The target is a MoaD/ThiS family protein from Neisseria.

Its sequence: MITILYFGVLKQQLNTEREEINWSGGTGSELLALLNSRGGEWAQYLNTQYIFRLVINKKISSWNDIIPDNAEVGFLPPVTGG

The starting nanobody, numbered sequentially rather than by an antibody scheme: QVQLQESGGGLVQAGGSLRLSCTTSGLTLPLVAASWFRQAPGEEREFVGAIVVRSGTTDYADSVKGRFTISRDNAKNTFYLQMNSLKTEDTAVYYCAAIARSPEDPGELQKYWGQGTQVTVSS

Backbone model:
């Protein structure tokens, strides 16, 4: 199991703050693809790696980093620059 | 271009089982995930479940948990949907979908759809 946290505008866009899913290992890119595969708002808002920061166990991470089992994973949308 | 072909649909009695196949071809990059959707007449297309290609991690809609299983044949580019304990409300056209990284822009996801296969569950 891993825990997924949706930050900022994603929380509202997905109407979801957190969820737990089964996870057999894999990269952040593979998690993004799994979530995108649900369709609907997940496909609409989770369609690219370029906009979001990936956080694994409270550390800013690369999309090619492995997400271990029992991890806490965050998707951080960009901060608005002025 | 990636092409998806579903097969294995048909007529089955309630309580029965059916196995659908989705064969992929025309790959320039490995698929990242595959999924199944279904659509009954007059309804919107509904997510059924998905599998991460490399790890085998699966995720299912609540309506099919415990009855449907997605698997992959590692020797072939084929994904399966095993449907057990079928109910009449499972009657629909079932679609396979696949997620790949764009060959020109790997940070973007690209989705491909099959043509669908009919599953009819009679009481």
């Amino acid at each position: 199991m891993i825990t997924i946290l949706y930050f900022g505008v994603l929380k509202q866009q997905l109407n979801t703050e957190r969820e737990e899913i089964n996870w057999s290992g894999g990269t952040g890119s593979e998690l993004l693809a799994l979530l995108n595969s649900r369709g609907g708002e997940w496909a609409q808002y989770l369609n690219t790696q370029y906009i979001f920061r990936l956080v694994i166990n409270k550390k800013i991470s690369s999309w090619n980093d492995i997400i271990p089992d029992n991890a806490e994973v965050g998707f951080l949308p960009p901060v608005t620059g002025g | 271009q990636v092409q998806l072909q579903e097969s294995g649909g048909g007529l089955v009695q309630a309580g029965g089982s059916l196995r659908l196949s989705c064969t992929t071809s025309g790959l320039t990059l490995p698929l990242v995930a595959a999924s199944w959707f279904r659509q009954a007449p007059g309804e919107e297309r509904e997510f059924v479940g998905a599998i991460v290609v490399r790890s085998g991690t699966t995720d299912y809609a609540d309506s099919v948990k415990g009855r449907f299983t997605i698997s992959r044949d590692n020797a072939k580019n084929t994904f399966y949907l095993q449907m057990n304990s079928l109910k009449t409300e499972d009657t629909a056209v079932y679609y396979c979908a696949a997620i790949a990284r764009s060959p020109e822009d790997p940070g973007e996801l690209q989705k491909y759809w099959g043509q669908g296969t009919q599953v009819t569950v009679s009481s």

Every structure and binding effect here is computed, and none has been measured.

We begin in the binder's CDR2, with Arg54 to Gly. The arginine lies against the target's Glu30 and forms a salt bridge with it. In this mutant, predicted recognition of the target is intact, and the starting sequence remains our working design. Glycine hardly reaches Glu30, so the salt bridge seems dispensable, perhaps offset by a new hydrogen bond from binder Ser55 to the backbone of target Gly25.

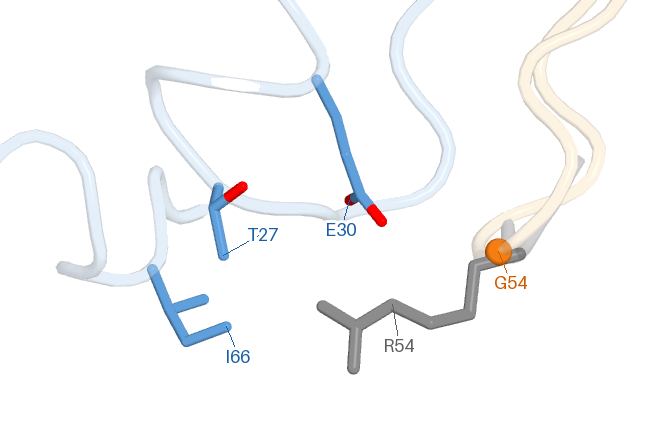
Arg54 to Gly, with the old side chain in gray, the new residue in orange, and target Thr27, Glu30 and Ile66 in blue. The close-ups each come from a single predicted structure, whose polar contacts are dashed; the text goes by what most predictions agree on, which may be fewer bonds.

In CDR3, take Gly107 to Ile. The glycine's backbone hydrogen bonds to target Thr48, Gln49 and Tyr50. Predicted affinity is flat, so glycine stays. Isoleucine gives up those bonds to rest on target Leu32 and Trp63, apparently an even trade.

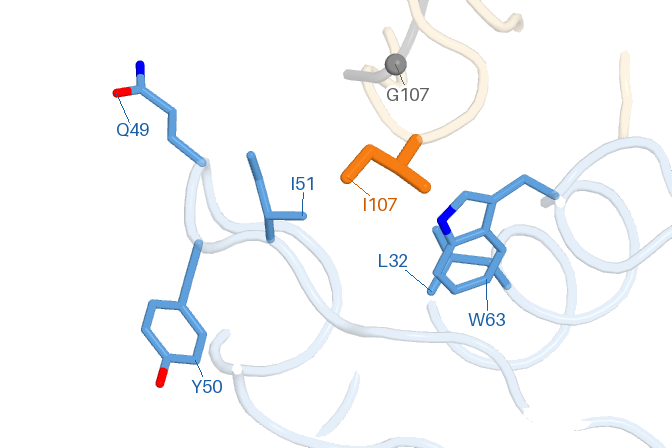
Gly107 to Ile, near target Leu32, Tyr50 and Trp63.

Back in CDR2, we try Thr57 to Ile. The threonine touches target Trp23 and hydrogen bonds to Ser24. This binder is predicted to be comparable to the working design, and is not adopted. Isoleucine contacts both residues without the hydrogen bonds, suggesting that the hydroxyl is optional.

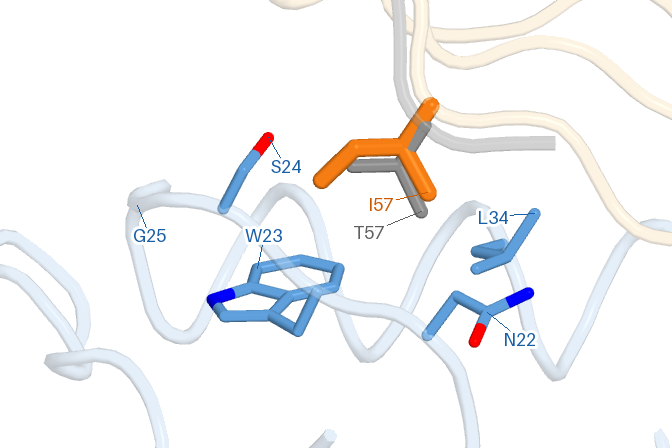
Thr57 to Ile, beside target Trp23 and Ser24.

Nearby is Val52 to Ile, where the valine sits against Glu30 and Leu34 of the target's helix. Modelled recognition is poorer. Isoleucine touches the same two residues, so the contacts leave the loss unexplained.

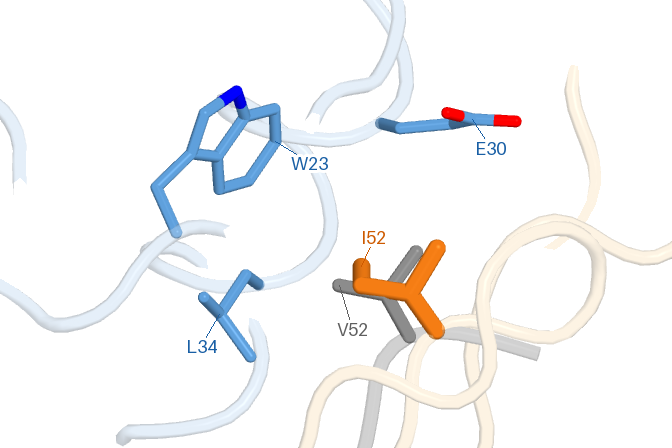
Val52 to Ile, with target Trp23, Glu30 and Leu34.

Now consider Thr57 to Leu, again replacing the side chain that meets target Trp23 and Ser24. Computed affinity goes down. Leucine touches Asn22 and Trp23 but loses Ser24. Threonine and isoleucine both branch at the beta carbon, and that shape may suit this site.

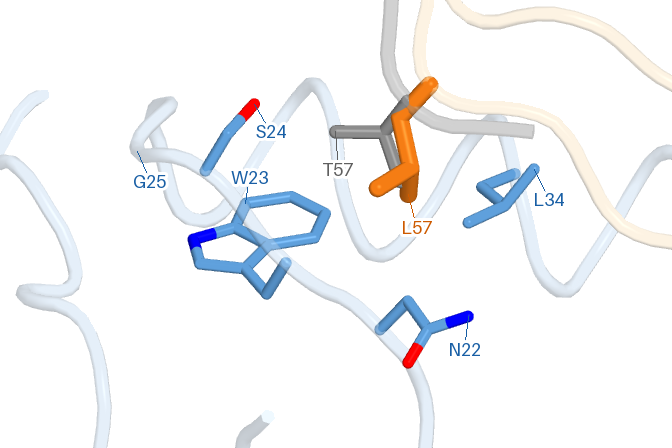
Thr57 to Leu, beside target Asn22, Trp23 and Ser24.

Next is Gly107 to Pro, at the glycine whose backbone bonds to target Thr48, Gln49 and Tyr50. This mutant is predicted to bind more strongly, and it becomes the working design. Proline keeps a backbone bond to Thr48 and nestles against target Ser29 and Trp63, while binder Arg101 and Asp105 gain hydrogen bonds to target Asn64 and Ser62, respectively. Isoleucine also reaches Trp63, so proline's advantage may lie in how its ring restrains the loop.

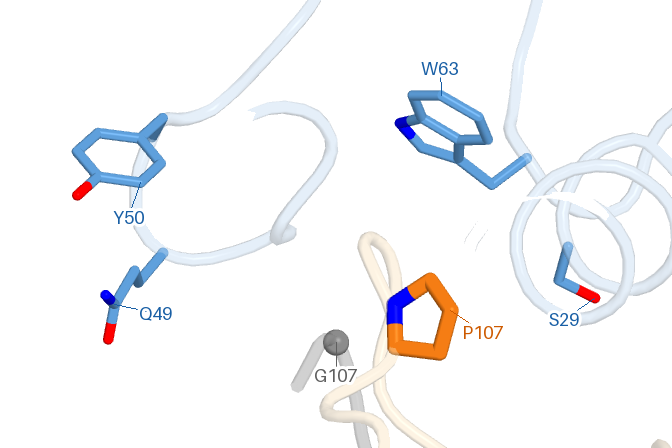
Gly107 to Pro, among target Ser29, Gln49, Tyr50 and Trp63.

With Pro107 in place, we change Leu109 to Tyr. This CDR3 leucine leans on target Leu32 and Asn36. Predicted recognition is poorer. Tyrosine hydrogen bonds to target Ser29 and touches Leu32 and Ala33, but binder Pro106 comes away from target Thr48 and Trp63. Fitting the larger ring probably disturbs the loop.

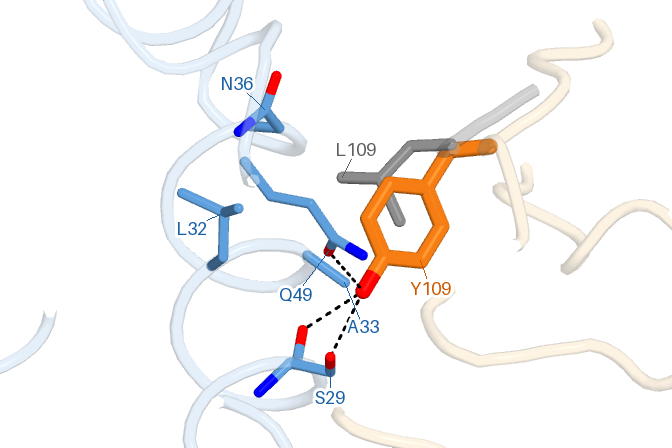
Leu109 to Tyr, with target Ser29, Leu32, Ala33 and Asn36.

Over in CDR1, we try Ser35 to Asp. The serine only grazes target Ser37. Expected affinity falls. Aspartate gains a hydrogen bond to Ser37, but binder Pro107 loses its bond to target Thr48. Taking a charge out of water may cost more than the new bond repays.

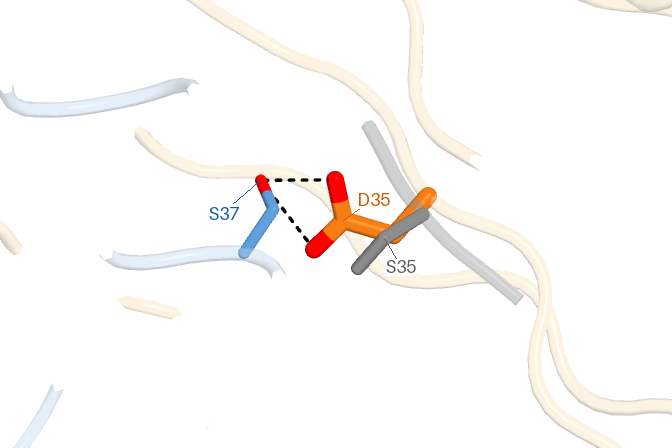
Ser35 to Asp, facing target Ser37.

What about Leu109 to Ile, which moves a branch in the side chain touching target Leu32 and Asn36? This binder is predicted to be far weaker than the working design. Isoleucine merely brushes target Gln49, and binder Arg101 loses its hydrogen bonds to target Ser29 and Asn64. Together with the tyrosine result, this suggests that leucine's particular shape helps seat CDR3.

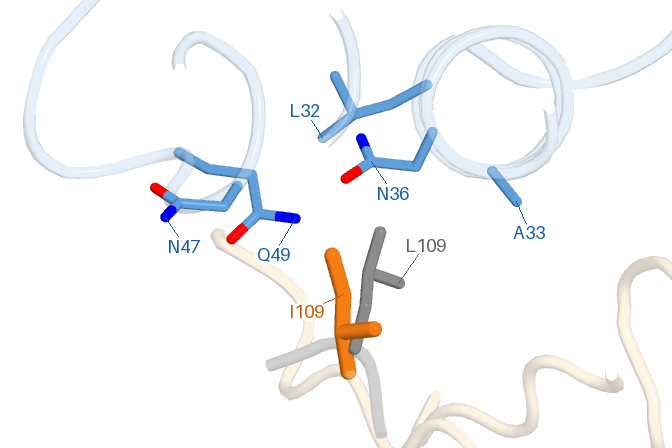
Leu109 to Ile, with target Leu32, Asn36 and Gln49.

We turn to Asp59 to Val in CDR2, where the aspartate forms a salt bridge with target Arg38. Recognition is poorer in the model. Valine finds target Leu34, but that nonpolar contact apparently cannot replace the charge pair.

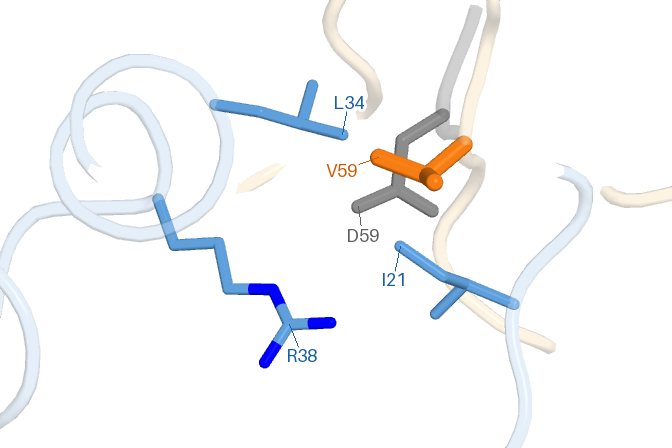
Asp59 to Val, near target Ile21, Leu34 and Arg38.

In CDR3, take Pro106 to Glu. The proline rests on target Thr48 and Trp63. Predicted affinity drops. Glutamate makes no lasting contact, and binder Arg101 and Asp105 lose hydrogen bonds to the target, so the proline probably helps position its neighbours.

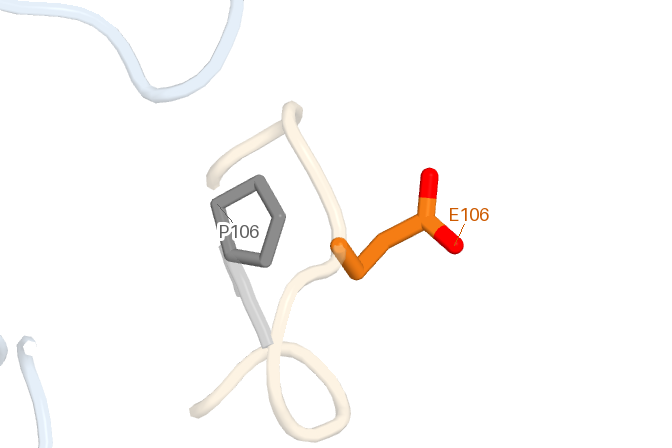
Pro106 to Glu, with the old binder laid onto the new pose.

We return to CDR1 for Ser35 to Gly, removing the side chain that skims target Ser37. The mutant is a weaker predicted binder. Glycine has no stable contact, and, as with aspartate, the bond from binder Pro107 to target Thr48 disappears. Serine may support the binding geometry indirectly.

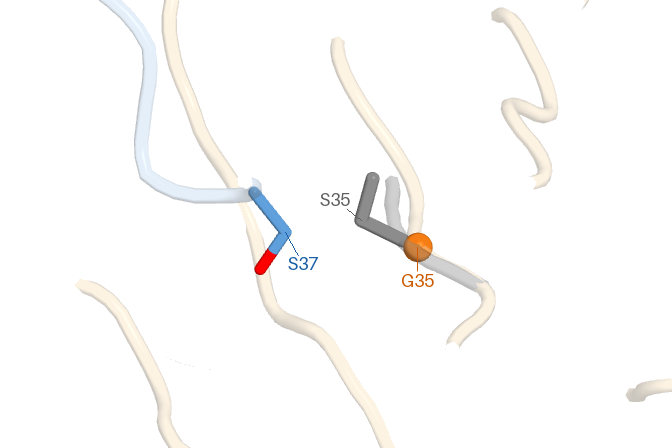
Ser35 to Gly, opposite target Ser37.

Now Arg54 to Tyr, at the CDR2 salt bridge with target Glu30. Computed recognition is poorer. Tyrosine lies against Glu30 and bonds to it through its own backbone, but binder Thr57 and Pro107 lose bonds to target Ser24 and Thr48. Since glycine is tolerated in the starting design, the ring's bulk is a likelier cause than the missing charge.

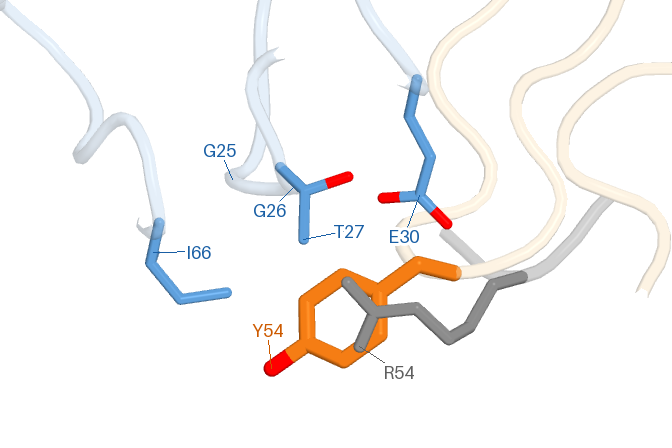
Arg54 to Tyr, near target Gly25, Thr27 and Glu30.

Thr57 to Leu comes up again, now alongside Pro107, with the threonine still touching target Trp23 and bonding to Ser24. Predicted affinity is down. Leucine once more meets Asn22 and Trp23 without Ser24, which supports the argument from shape.

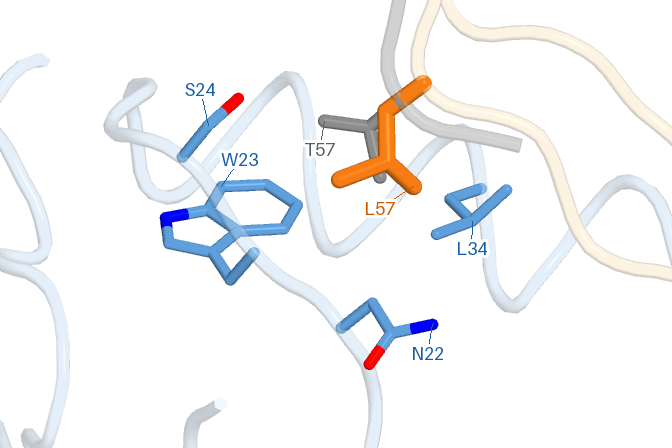
Thr57 to Leu in the Pro107 background, with target Asn22, Trp23 and Ser24.

Consider Pro106 to Tyr, which puts an aromatic ring where the CDR3 proline meets target Thr48 and Trp63. This mutant is expected to bind more weakly than the working design. Tyrosine finds no steady partner. Binder Arg101 and Asp105 lose their bonds to target Asn64 and Ser62, and binder Pro107 shifts from target Trp63 to Tyr50. Two very different replacements cost similar contacts, which points to a role for proline in shaping the loop.

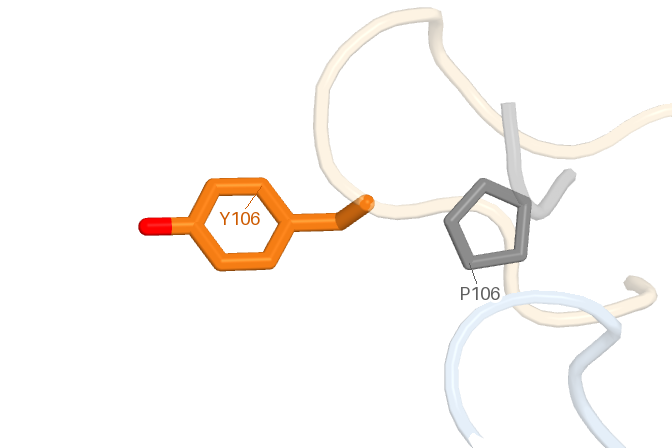
Pro106 to Tyr, with the old binder superimposed on the new pose.

Next, still in CDR3, is Arg101 to Met. The arginine hydrogen bonds to target Ser29 and Asn64. Predicted recognition is better, and Met101 joins Pro107 in the working design. Methionine lies along target Ser29, Leu32 and Ala33, a largely nonpolar helical patch that plausibly prefers an uncharged chain. Meanwhile, the backbone of binder Pro103 takes over bonding to Asn64, and binder Asp105 gains a bond to the backbone of target Trp63.

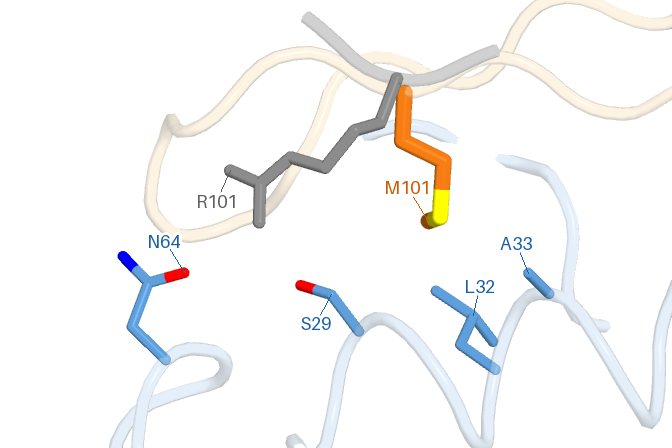
Arg101 to Met, with target Ser29, Leu32, Ala33 and Asn64.

From there we try Val52 to Leu, at the CDR2 valine against target Glu30 and Leu34. Computed affinity is about level, so we keep valine. Leucine holds both contacts and adds target Trp23, while binder Arg54 loses its close packing against Glu30. The gains and losses may simply cancel.

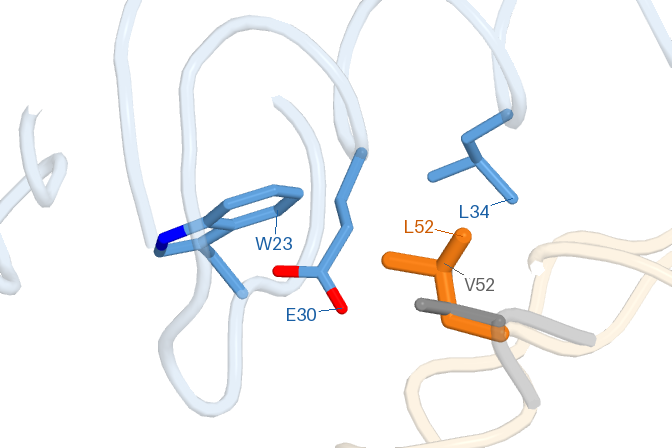
Val52 to Leu, beside target Trp23, Glu30 and Leu34.

One position along is Val53 to Met, where the valine has no persistent contact with the target. This binder is predicted to be stronger, and Met53 enters the working design. Methionine makes no persistent contact either, so the contacts do not explain the gain. An indirect effect on the shape of CDR2 is one possibility.

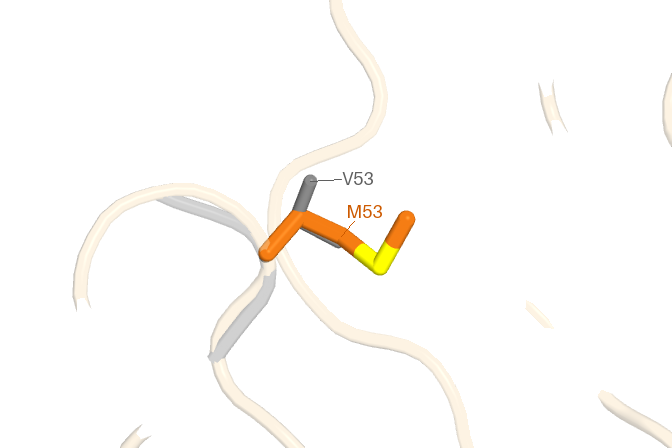
Val53 to Met, with no target residue close enough to be drawn.

In CDR3, we change Ile99 to Lys. The isoleucine lies across Ala33, Asn36 and Ser37 of the target's helix. Modelled recognition is poorer. Lysine hydrogen bonds to Asn36 but leaves Ala33, and binder Lys111 loses its bonds to target Asn36 and the backbone of Ala43. The new lysine may displace its like-charged neighbour while giving up a nonpolar contact.

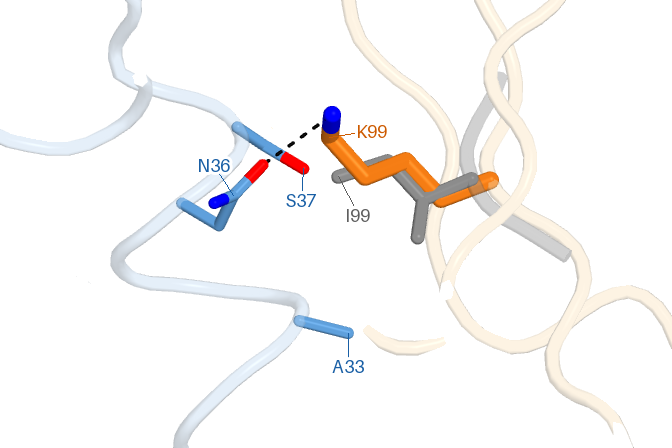
Ile99 to Lys, facing target Ala33, Asn36 and Ser37.

That leaves us with a best design carrying three mutations: Gly107 to Pro, Arg101 to Met and Val53 to Met. It is predicted to bind far better than the starting nanobody, and its interface is modelled with confidence.

Its sequence: QVQLQESGGGLVQAGGSLRLSCTTSGLTLPLVAASWFRQAPGEEREFVGAIVMRSGTTDYADSVKGRFTISRDNAKNTFYLQMNSLKTEDTAVYYCAAIAMSPEDPPELQKYWGQGTQVTVSS

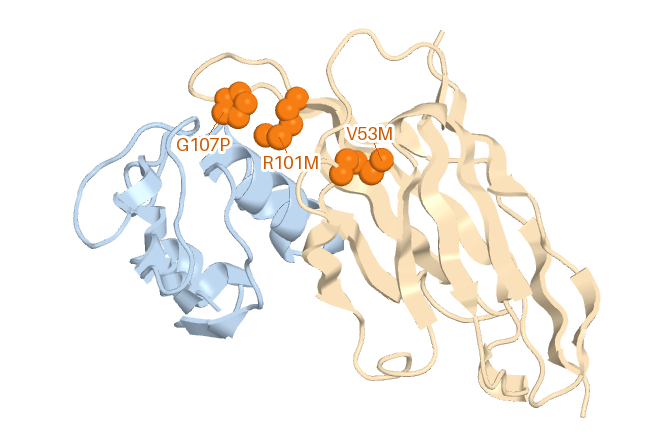
The final complex, with the target in pale blue, the binder in pale orange, and the side chains of Met53, Met101 and Pro107 as orange spheres.

So what does this target want? The predictions favor nonpolar side chains along its helix from Ser29 to Arg38, supplied by binder Ile99, Met101 and Leu109, with valine or leucine at 52. Binder Val32, Ala33, Phe37 and Phe47 also line that helix, though we have not varied them. Around this core, the models favor Asp59 paired with target Arg38, a beta-branched residue at 57 beside target Trp23, and prolines at 106 and 107, which probably shape CDR3 near target Trp63. Binder Asp105 and Lys111 add hydrogen bonds, while serine at 35 and methionine at 53 are preferred despite little or no direct contact.

The predictions argue against a positive charge at 99 or 101, tyrosine at 54 or 109, and the loss of Asp59 or Pro106. They also warn against treating leucine and isoleucine as interchangeable: leucine lowers predicted binding at 57, and isoleucine lowers it at 52 and, most sharply, at 109.